The binder covered a patch of a VRR-NUC domain-containing protein from Acetobacteraceae, formed mainly by an N-terminal helix, the loop after it and a strand near the C-terminus. All structures and binding outcomes here were computed, and none was measured in an assay.

Target sequence: MSHEEDRLHTHIWRALQILLPDDVVAWSNENRRNGQREGARRKARGCIAGVPDMQFTHAGRTLYVEIKTPTGTVSKEQRALHKRLKVSGASVAVCRSLDDVISFLSREGISLRGEVMA

Starting nanobody, numbered sequentially along the chain: DVQLVESGGGLVQPGGSLRLSCAASGRTLSDLDVGWFRQAPGKEREFIGAIPAGDDFTYYAVSEKGRFTISRDNSKNTLYLQMNSLRPEDTAVYYCAARPPDGGRFGPENLDYWGQGTLVTVSS

In silico complex, binder last:
């Protein structure tokens, strides 16, 4: 993950801390350890490559958001897992801005409790 | 530890304006997630708006869009709430609240520091 992508992720997450309503539970999935020993340990414990960056639970449904910079690409591992998640009944979106995330959540029936003013 | 002291509440006529202040000590406000809540009698605390730590964006409750403005003056370590076009239903105790930045939802159960509150009464 690039520094630009990290900053975008953090910006979006801070906004979501404020904007998400009470009936949504959300968290970030951190899966970026690159060391061979640590990678094997995480895999043995059931961590999977390509898990989307953010996860949301609302009304018994699971939603996923993959954060990318405007020019970032979705990896093979990410695409494969996104397909499986959708087949299992979850919603998955690739988002490149806070507005993309807000639009996705709105389409999925989540009403945010506030608005952003710059 | 952080201490927050609200001031500026009082009696105001409908349509009037009021500016609330929240003076902080112990830590720099720009290092904290900070915001305003209000509580009318018999109601739960209601989110008004917030400024996350290290952020230039301000976030407002949908119901308060356009009437209220939150600002932070780092030189005075003070958070402000400018309230315009006040209505009787804005009558409440207004609280400043803060926490060290974390990943949890910004709400009353996740905020470490609270001021004592300042009463705003909007009445003819």
């Amino acid at each position: 993950m690039s520094h630009e992508e990290d900053r975008l992720h953090t910006h979006i997450w801070r906004a979501l801390q404020i904007l998400l309503p009470d009936d949504v539970v959300a968290w970030s999935n951190e899966n970026r350890r690159n060391g061979q020993r640590e990678g094997a340990r995480r895999k043995a414990r059931g961590c999977i490559a390509g898990v989307p960056d953010m996860q949301f639970t609302h009304a018994g449904r699971t939603l996923y958001v993959e954060i990318k910079t405007p020019t970032g690409t979705v990896s093979k591992e990410q695409r494969a897992l996104h397909k499986r998640l959708k087949v299992s009944g979850a919603s998955v979106a690739v988002c490149r801005s806070l507005d993309d995330v807000i639009s996705f959540l709105s389409r999925e029936g989540i009403s945010l409790r506030g608005e952003v003013m710059a | 530890d952080v201490q927050l002291v609200e001031s500026g509440g009082g009696l105001v006529q409908p349509g009037g304006s009021l500016r609330l202040s929240c003076a902080a000590s112990g830590r720099t406000l720009s290092d904290l997630d900070v915001g305003w809540f209000r509580q009318a009698p018999g109601k739960e605390r209601e989110f008004i708006g917030a400024i996350p730590a290290g952020d230039d964006f301000t976030y407002y409750a949908v119901s308060e869009k356009g009437r209220f403005t939150i600002s932070r003056d780092n030189s005075k370590n003070t958070l402000y709430l400018q309230m315009n076009s006040l209505r009787p239903e804005d009558t409440a105790v207004y609280y400043c609240a803060a926490r060290p930045p974390d990943g949890g939802r910004f709400g009353p159960e996740n905020l470490d520091y609270w001021g004592q509150g300042t009463l705003v009464t909007v009445s003819s």

At the start, binder Thr58, Tyr60 and Val62 paired backbone to backbone with target Met117, Glu115 and Arg113. Binder Phe47, Ala50, Pro52, Tyr59 and Phe106 gathered around Ile18 on the target helix.

The thing to know about phenylalanine 106 to proline, in CDR3, was that it greatly weakened predicted binding. Phenylalanine had rested against target Ile18 while its backbone hydrogen-bonded to target Gln17 and Arg113. The mutant could not be placed reliably. Proline lacks both an aromatic ring and an amide hydrogen, so it may have disrupted packing and backbone pairing together.

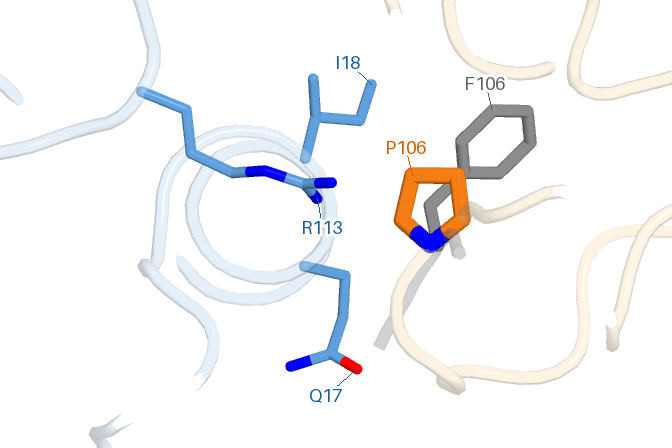
Phenylalanine 106 (gray) to proline (orange), with target Gln17, Ile18 and Arg113 in blue. In every panel, a dashed line is a polar contact in that particular model; the discussion ignores those that don't recur across predictions.

With aspartate 102 to methionine and phenylalanine 106 to leucine, both in CDR3, the modelled complex was looser than with the best design so far. Binder Asp102 had held no lasting contact, and the mutant's pose was uncertain. Leucine may have covered target Ile18 less well than the ring, although the two mutations were not separated.

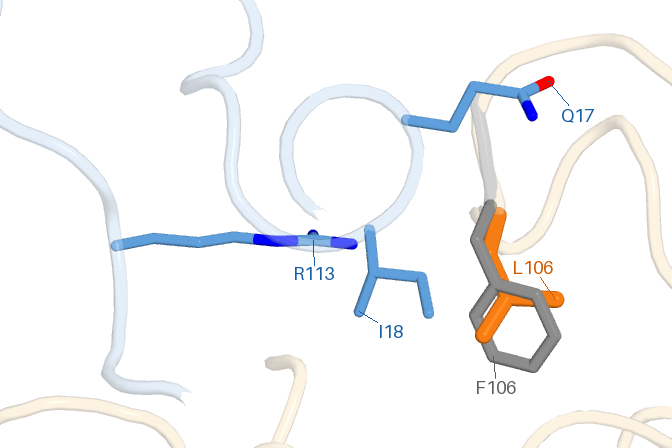
Phenylalanine 106 to leucine, with target Gln17, Ile18 and Arg113.

Glycine 54 to aspartate in CDR2, with glycine 104 to asparagine in CDR3, made the predicted interaction neither stronger nor weaker. Binder position 54 still had no steady partner, and position 104 still only grazed target Gln17. Neither mutation was kept.

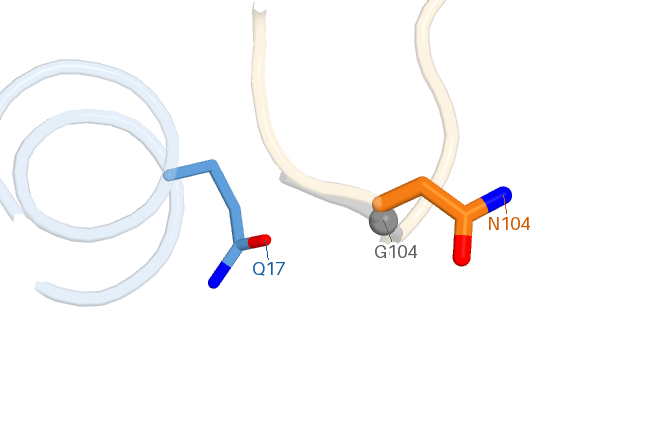
Glycine 104 to asparagine, beside target Gln17.

The next mutant combined glycine 103 to phenylalanine, glycine 104 to asparagine, arginine 105 to glutamate and phenylalanine 106 to leucine, and the computed verdict was strongly destabilizing for binding. No dependable pose emerged. Binder Gly103 had hydrogen-bonded through its backbone to target Trp13, and binder Arg105 had formed a salt bridge with target Asp22. Crowding, charge reversal or removal of the ring against target Ile18 could each have contributed.

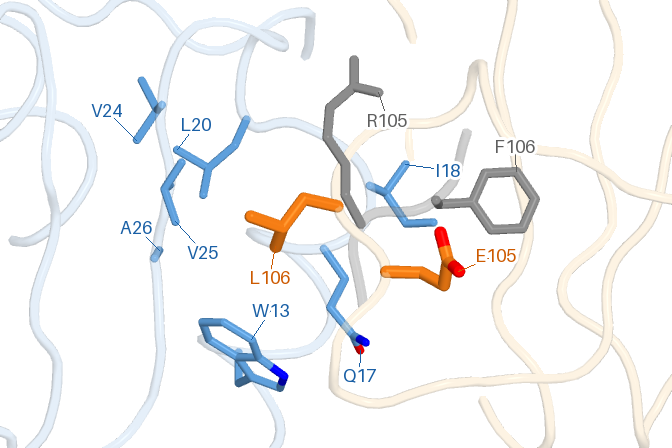
Arginine 105 to glutamate and phenylalanine 106 to leucine, with target residues including Trp13, Gln17, Ile18 and Leu20.

For phenylalanine 57 to proline, in CDR2, predicted affinity was higher than for the best design so far. The ring had lain against target His11, Val116 and Ala118, whereas proline made no persistent contact, so the contacts did not explain the gain. Proline may have stiffened the backbone leading into the paired strand. The mutation was carried forward.

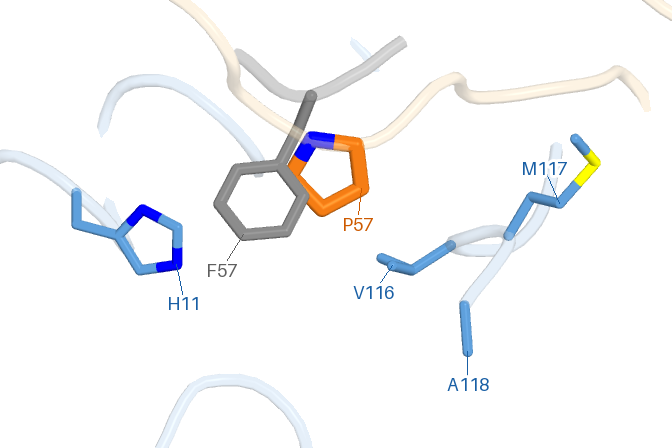
Phenylalanine 57 to proline, with target His11, Val116, Met117 and Ala118.

Relative to that design, aspartate 56 to glutamate, tyrosine 59 to phenylalanine, arginine 99 to leucine and phenylalanine 106 to methionine greatly weakened the modelled association. In the binder, Tyr59 had packed against target Ala15 and Val116, Arg99 had brushed target Gln17, and Asp56 had lacked a regular partner. The new pose was unreliable. Loss of the ring at binder position 106 was again a suspect, though not isolated.

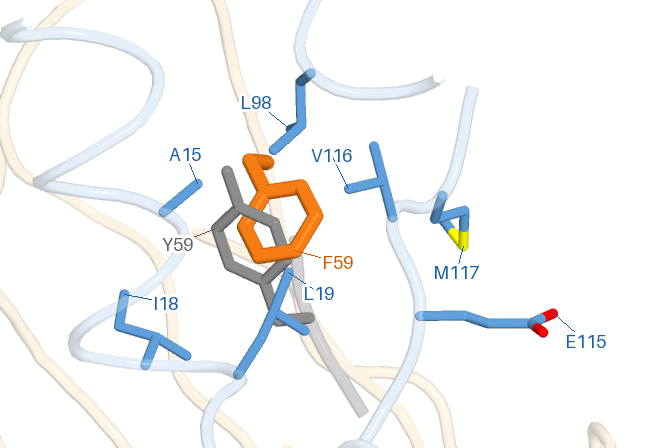
Tyrosine 59 to phenylalanine, laid onto the earlier pose, with target residues including Ala15, Ile18 and Val116.

The main point about alanine 50 to valine, tyrosine 59 to serine, glycine 104 to alanine and arginine 105 to methionine was that together they sharply weakened predicted binding. In CDR2, Val50 still met target Ile18, but Pro52 lost that contact and Ser59 only skimmed the surface. In CDR3, Ala104 gained a backbone hydrogen bond to target Gln17, while Met105 traded hydrogen bonds for packing against target Trp13, Gln17 and Leu20. The gains apparently could not offset the losses.

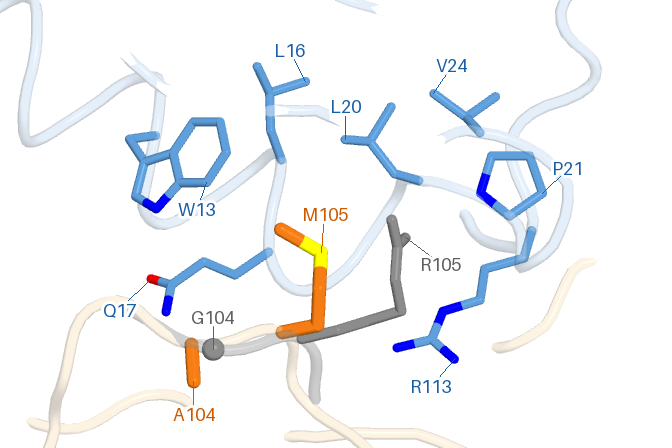
Arginine 105 to methionine and glycine 104 to alanine, with target residues including Trp13, Gln17 and Leu20.

The complex bearing tyrosine 59 to aspartate and arginine 105 to lysine was predicted to be looser than with the best design so far. Binder Asp59 contacted target His11 and Leu98 instead of Ala15 and Val116. Binder Lys105 retained the hydrogen bonds to target Gln17 and Leu20 and added a salt bridge to target Asp22, though it sat near the like charge of target Arg113. Replacing a ring with a charge at a nonpolar patch seemed the likelier cost.

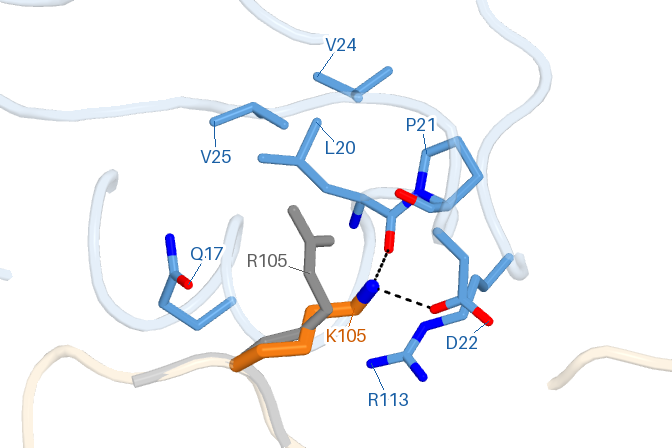
Arginine 105 to lysine, with target residues including Leu20, Pro21, Asp22 and Arg113.

Proline 52 to leucine with aspartate 55 to glutamate, both in CDR2, made the computed interaction stronger. Leucine reached target Arg14 as well as Ile18, and glutamate hydrogen-bonded to target His11 where aspartate had found no stable partner. Longer reach plausibly helped, even though binder Ala50 lost its packing on target Ile18. Both mutations were kept.

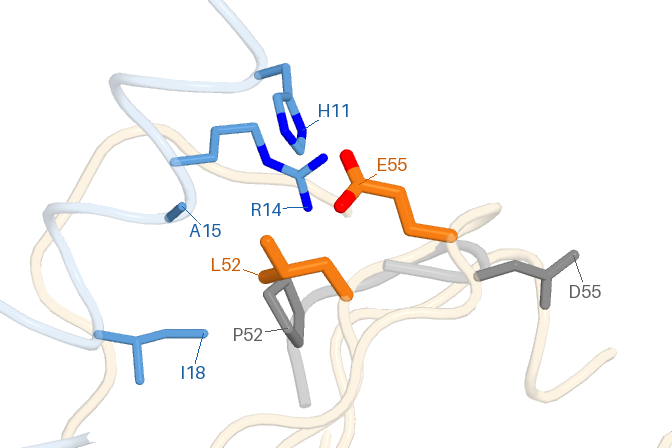
Proline 52 to leucine and aspartate 55 to glutamate, with target His11, Arg14, Ala15 and Ile18.

For aspartate 33 to glutamate, in CDR1, the predicted verdict was severely destabilizing for binding. Aspartate had formed a salt bridge with target Arg14, which glutamate hardly touched, and binder Glu55 lost its bond to target His11. Since the charge was unchanged, the extra methylene probably spoiled the geometry.

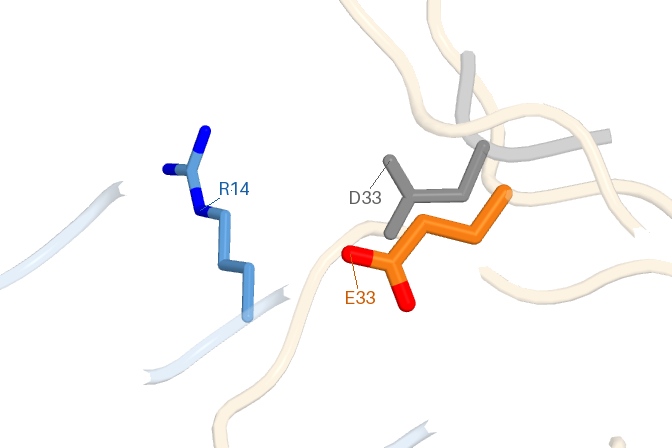
Aspartate 33 to glutamate, beside target Arg14.

With glutamate 55 to aspartate and aspartate 102 to glycine, expected affinity was similar to that of the best design so far. The hydrogen bond to target His11 faded to a light touch, and binder position 102 stopped brushing target Arg14. The binder backbone gained a bond to target Arg14 and lost one to target Trp13. The outcome suggested that binder Leu52 had supplied more of the earlier gain than Glu55. The mutant was set aside.

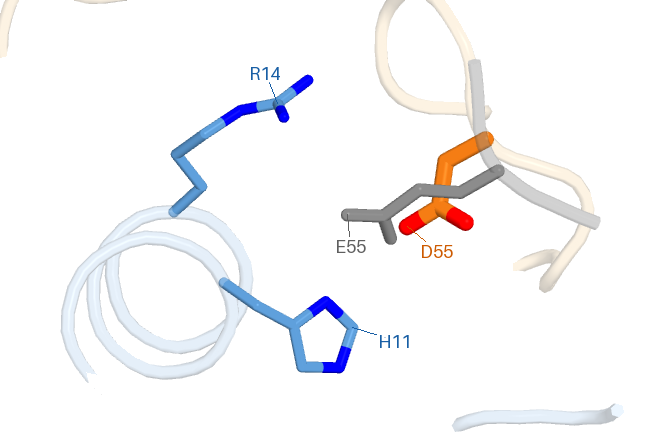
Glutamate 55 to aspartate, with target His11 and Arg14.

Phenylalanine 106 to tryptophan did not appreciably alter the modelled association. Tryptophan preserved the packing on target Ile18 and both backbone hydrogen bonds, although neighbouring binder Arg105 lost its bond to target Gln17. The site seemed to accept a larger aromatic ring, but phenylalanine stayed.

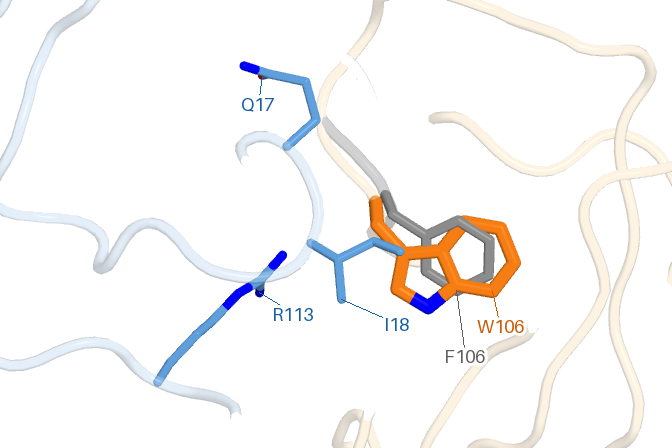
Phenylalanine 106 to tryptophan, with target Gln17, Ile18 and Arg113.

The finding for leucine 52 to valine was that it weakened the predicted interaction. Valine still lay against target Arg14 and Ile18, but binder Asp33 lost its salt bridge and binder Val62 its packing on target Arg113. The shorter, beta-branched side chain may have held target Arg14 less well in place.

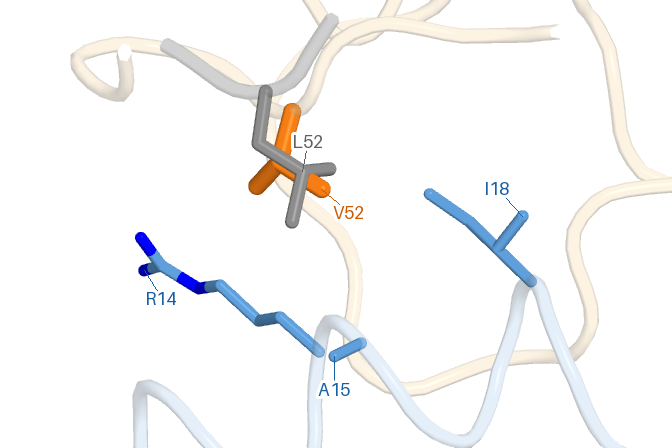
Leucine 52 to valine, with target Arg14, Ala15 and Ile18.

With aspartate 33 to tryptophan and glutamate 55 to leucine, the computed complex was far looser than with the best design so far. Binder Trp33 lay against target Gln17 instead of bridging to target Arg14, and binder Leu55 gave up the hydrogen bond to target His11. Binder Asp56 took over a salt bridge with target Arg14, which apparently could not make up for removing both carboxylates.

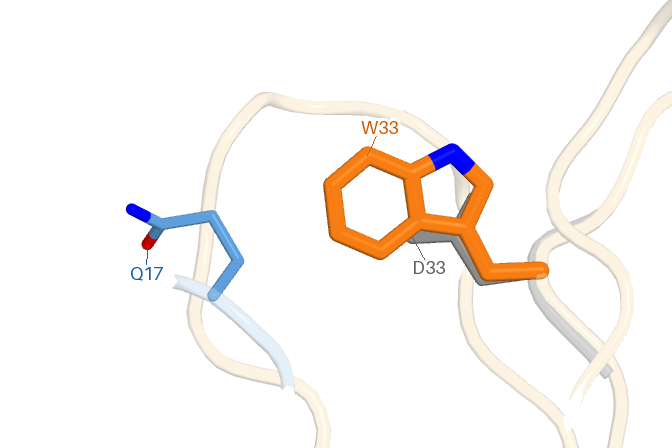
Aspartate 33 to tryptophan, the old binder laid onto the new pose, beside target Gln17.

Leucine 52 to phenylalanine made the modelled interaction far weaker. The ring touched target Gln17 in addition to Arg14 and Ile18. However, binder Asp33, Glu55 and Tyr59 lost their respective interactions with target Arg14, His11 and Leu19. Too much bulk, like too little, appeared to disturb the neighbours.

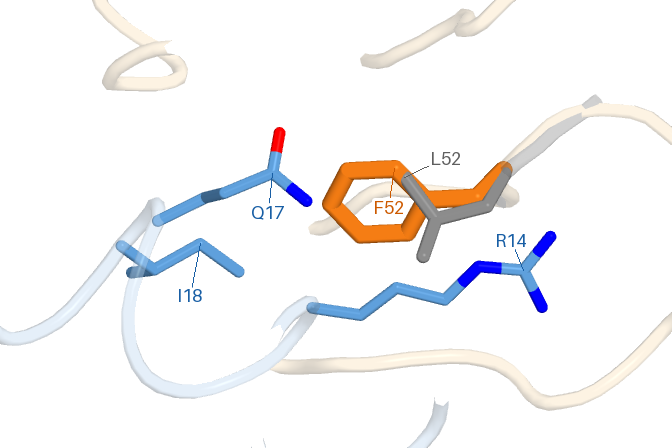
Leucine 52 to phenylalanine, the old binder laid onto the new pose, with target Arg14, Gln17 and Ile18.

For aspartate 31 to serine, aspartate 102 to serine, glycine 104 to glutamate and glycine 107 to tyrosine, the predicted verdict was stabilizing for binding. The first three positions still made little or no contact. In CDR3, Tyr107 hydrogen-bonded to target Asp22 and leaned on target Arg113, where glycine had lacked a lasting partner. Binder Arg105 gave up its salt bridge to target Asp22, escaped the like charge of target Arg113 and packed against target Gln17 and Leu20. The tyrosine was a plausible cause but was not tested alone. All four mutations were kept.

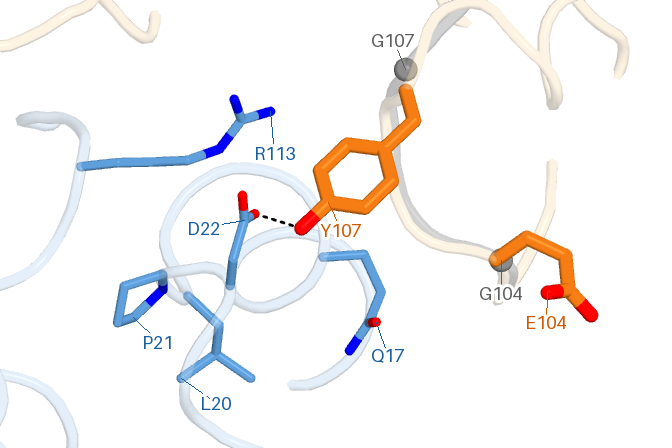
Glycine 107 to tyrosine and glycine 104 to glutamate, with target Gln17, Leu20, Pro21, Asp22 and Arg113.

With aspartate 33 to tryptophan and phenylalanine 106 to arginine, expected affinity was far lower than for the best design so far. The mutant settled into no reliable pose. It lacked both the carboxylate that had paired with target Arg14 and the ring that had covered target Ile18, and the new arginine may also have been repelled by target Arg113.

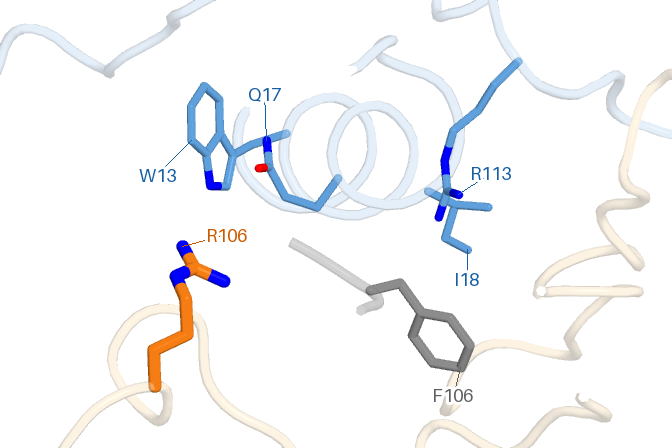
Phenylalanine 106 to arginine, laid onto the earlier pose, with target Trp13, Gln17, Ile18 and Arg113.

The best design overall differed from the start at binder Ser31, Leu52, Glu55, Pro57, Ser102, Glu104 and Tyr107. It was predicted to bind far better, through a confidently modelled interface.

Final nanobody: DVQLVESGGGLVQPGGSLRLSCAASGRTLSSLDVGWFRQAPGKEREFIGAILAGEDPTYYAVSEKGRFTISRDNSKNTLYLQMNSLRPEDTAVYYCAARPPSGERFYPENLDYWGQGTLVTVSS

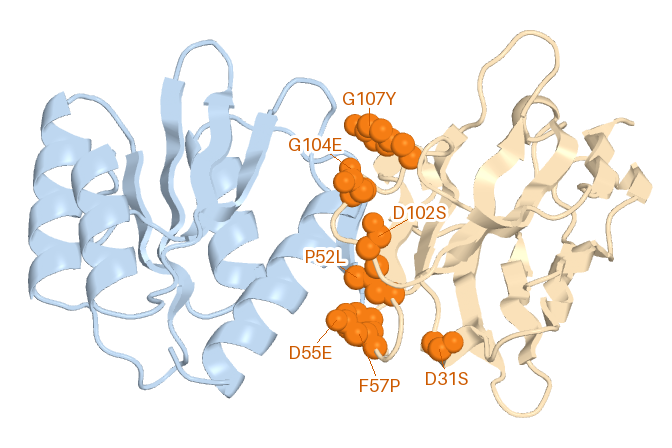
The whole final complex, with the target in pale blue, the binder in pale orange and the side chains that differ from the start as orange spheres.

The predictions favored a binder that paired its backbone at positions 58, 60 and 62 with the target's C-terminal segment and surrounded target Ile18 with nonpolar side chains: an aromatic ring at 106, a mid-sized leucine at 52 and probably tyrosine at 59. They also favored a short carboxylate at binder position 33 facing target Arg14, proline at 57 and, less certainly, arginine at 105 and tyrosine at 107 beside the target loop. Binder positions 54, 55, 102 and 104 seemed more tolerant. The predictions argued against non-aromatic residues at 106, larger ones at 33, smaller or bulkier ones at 52 and, tentatively, small polar ones at 59.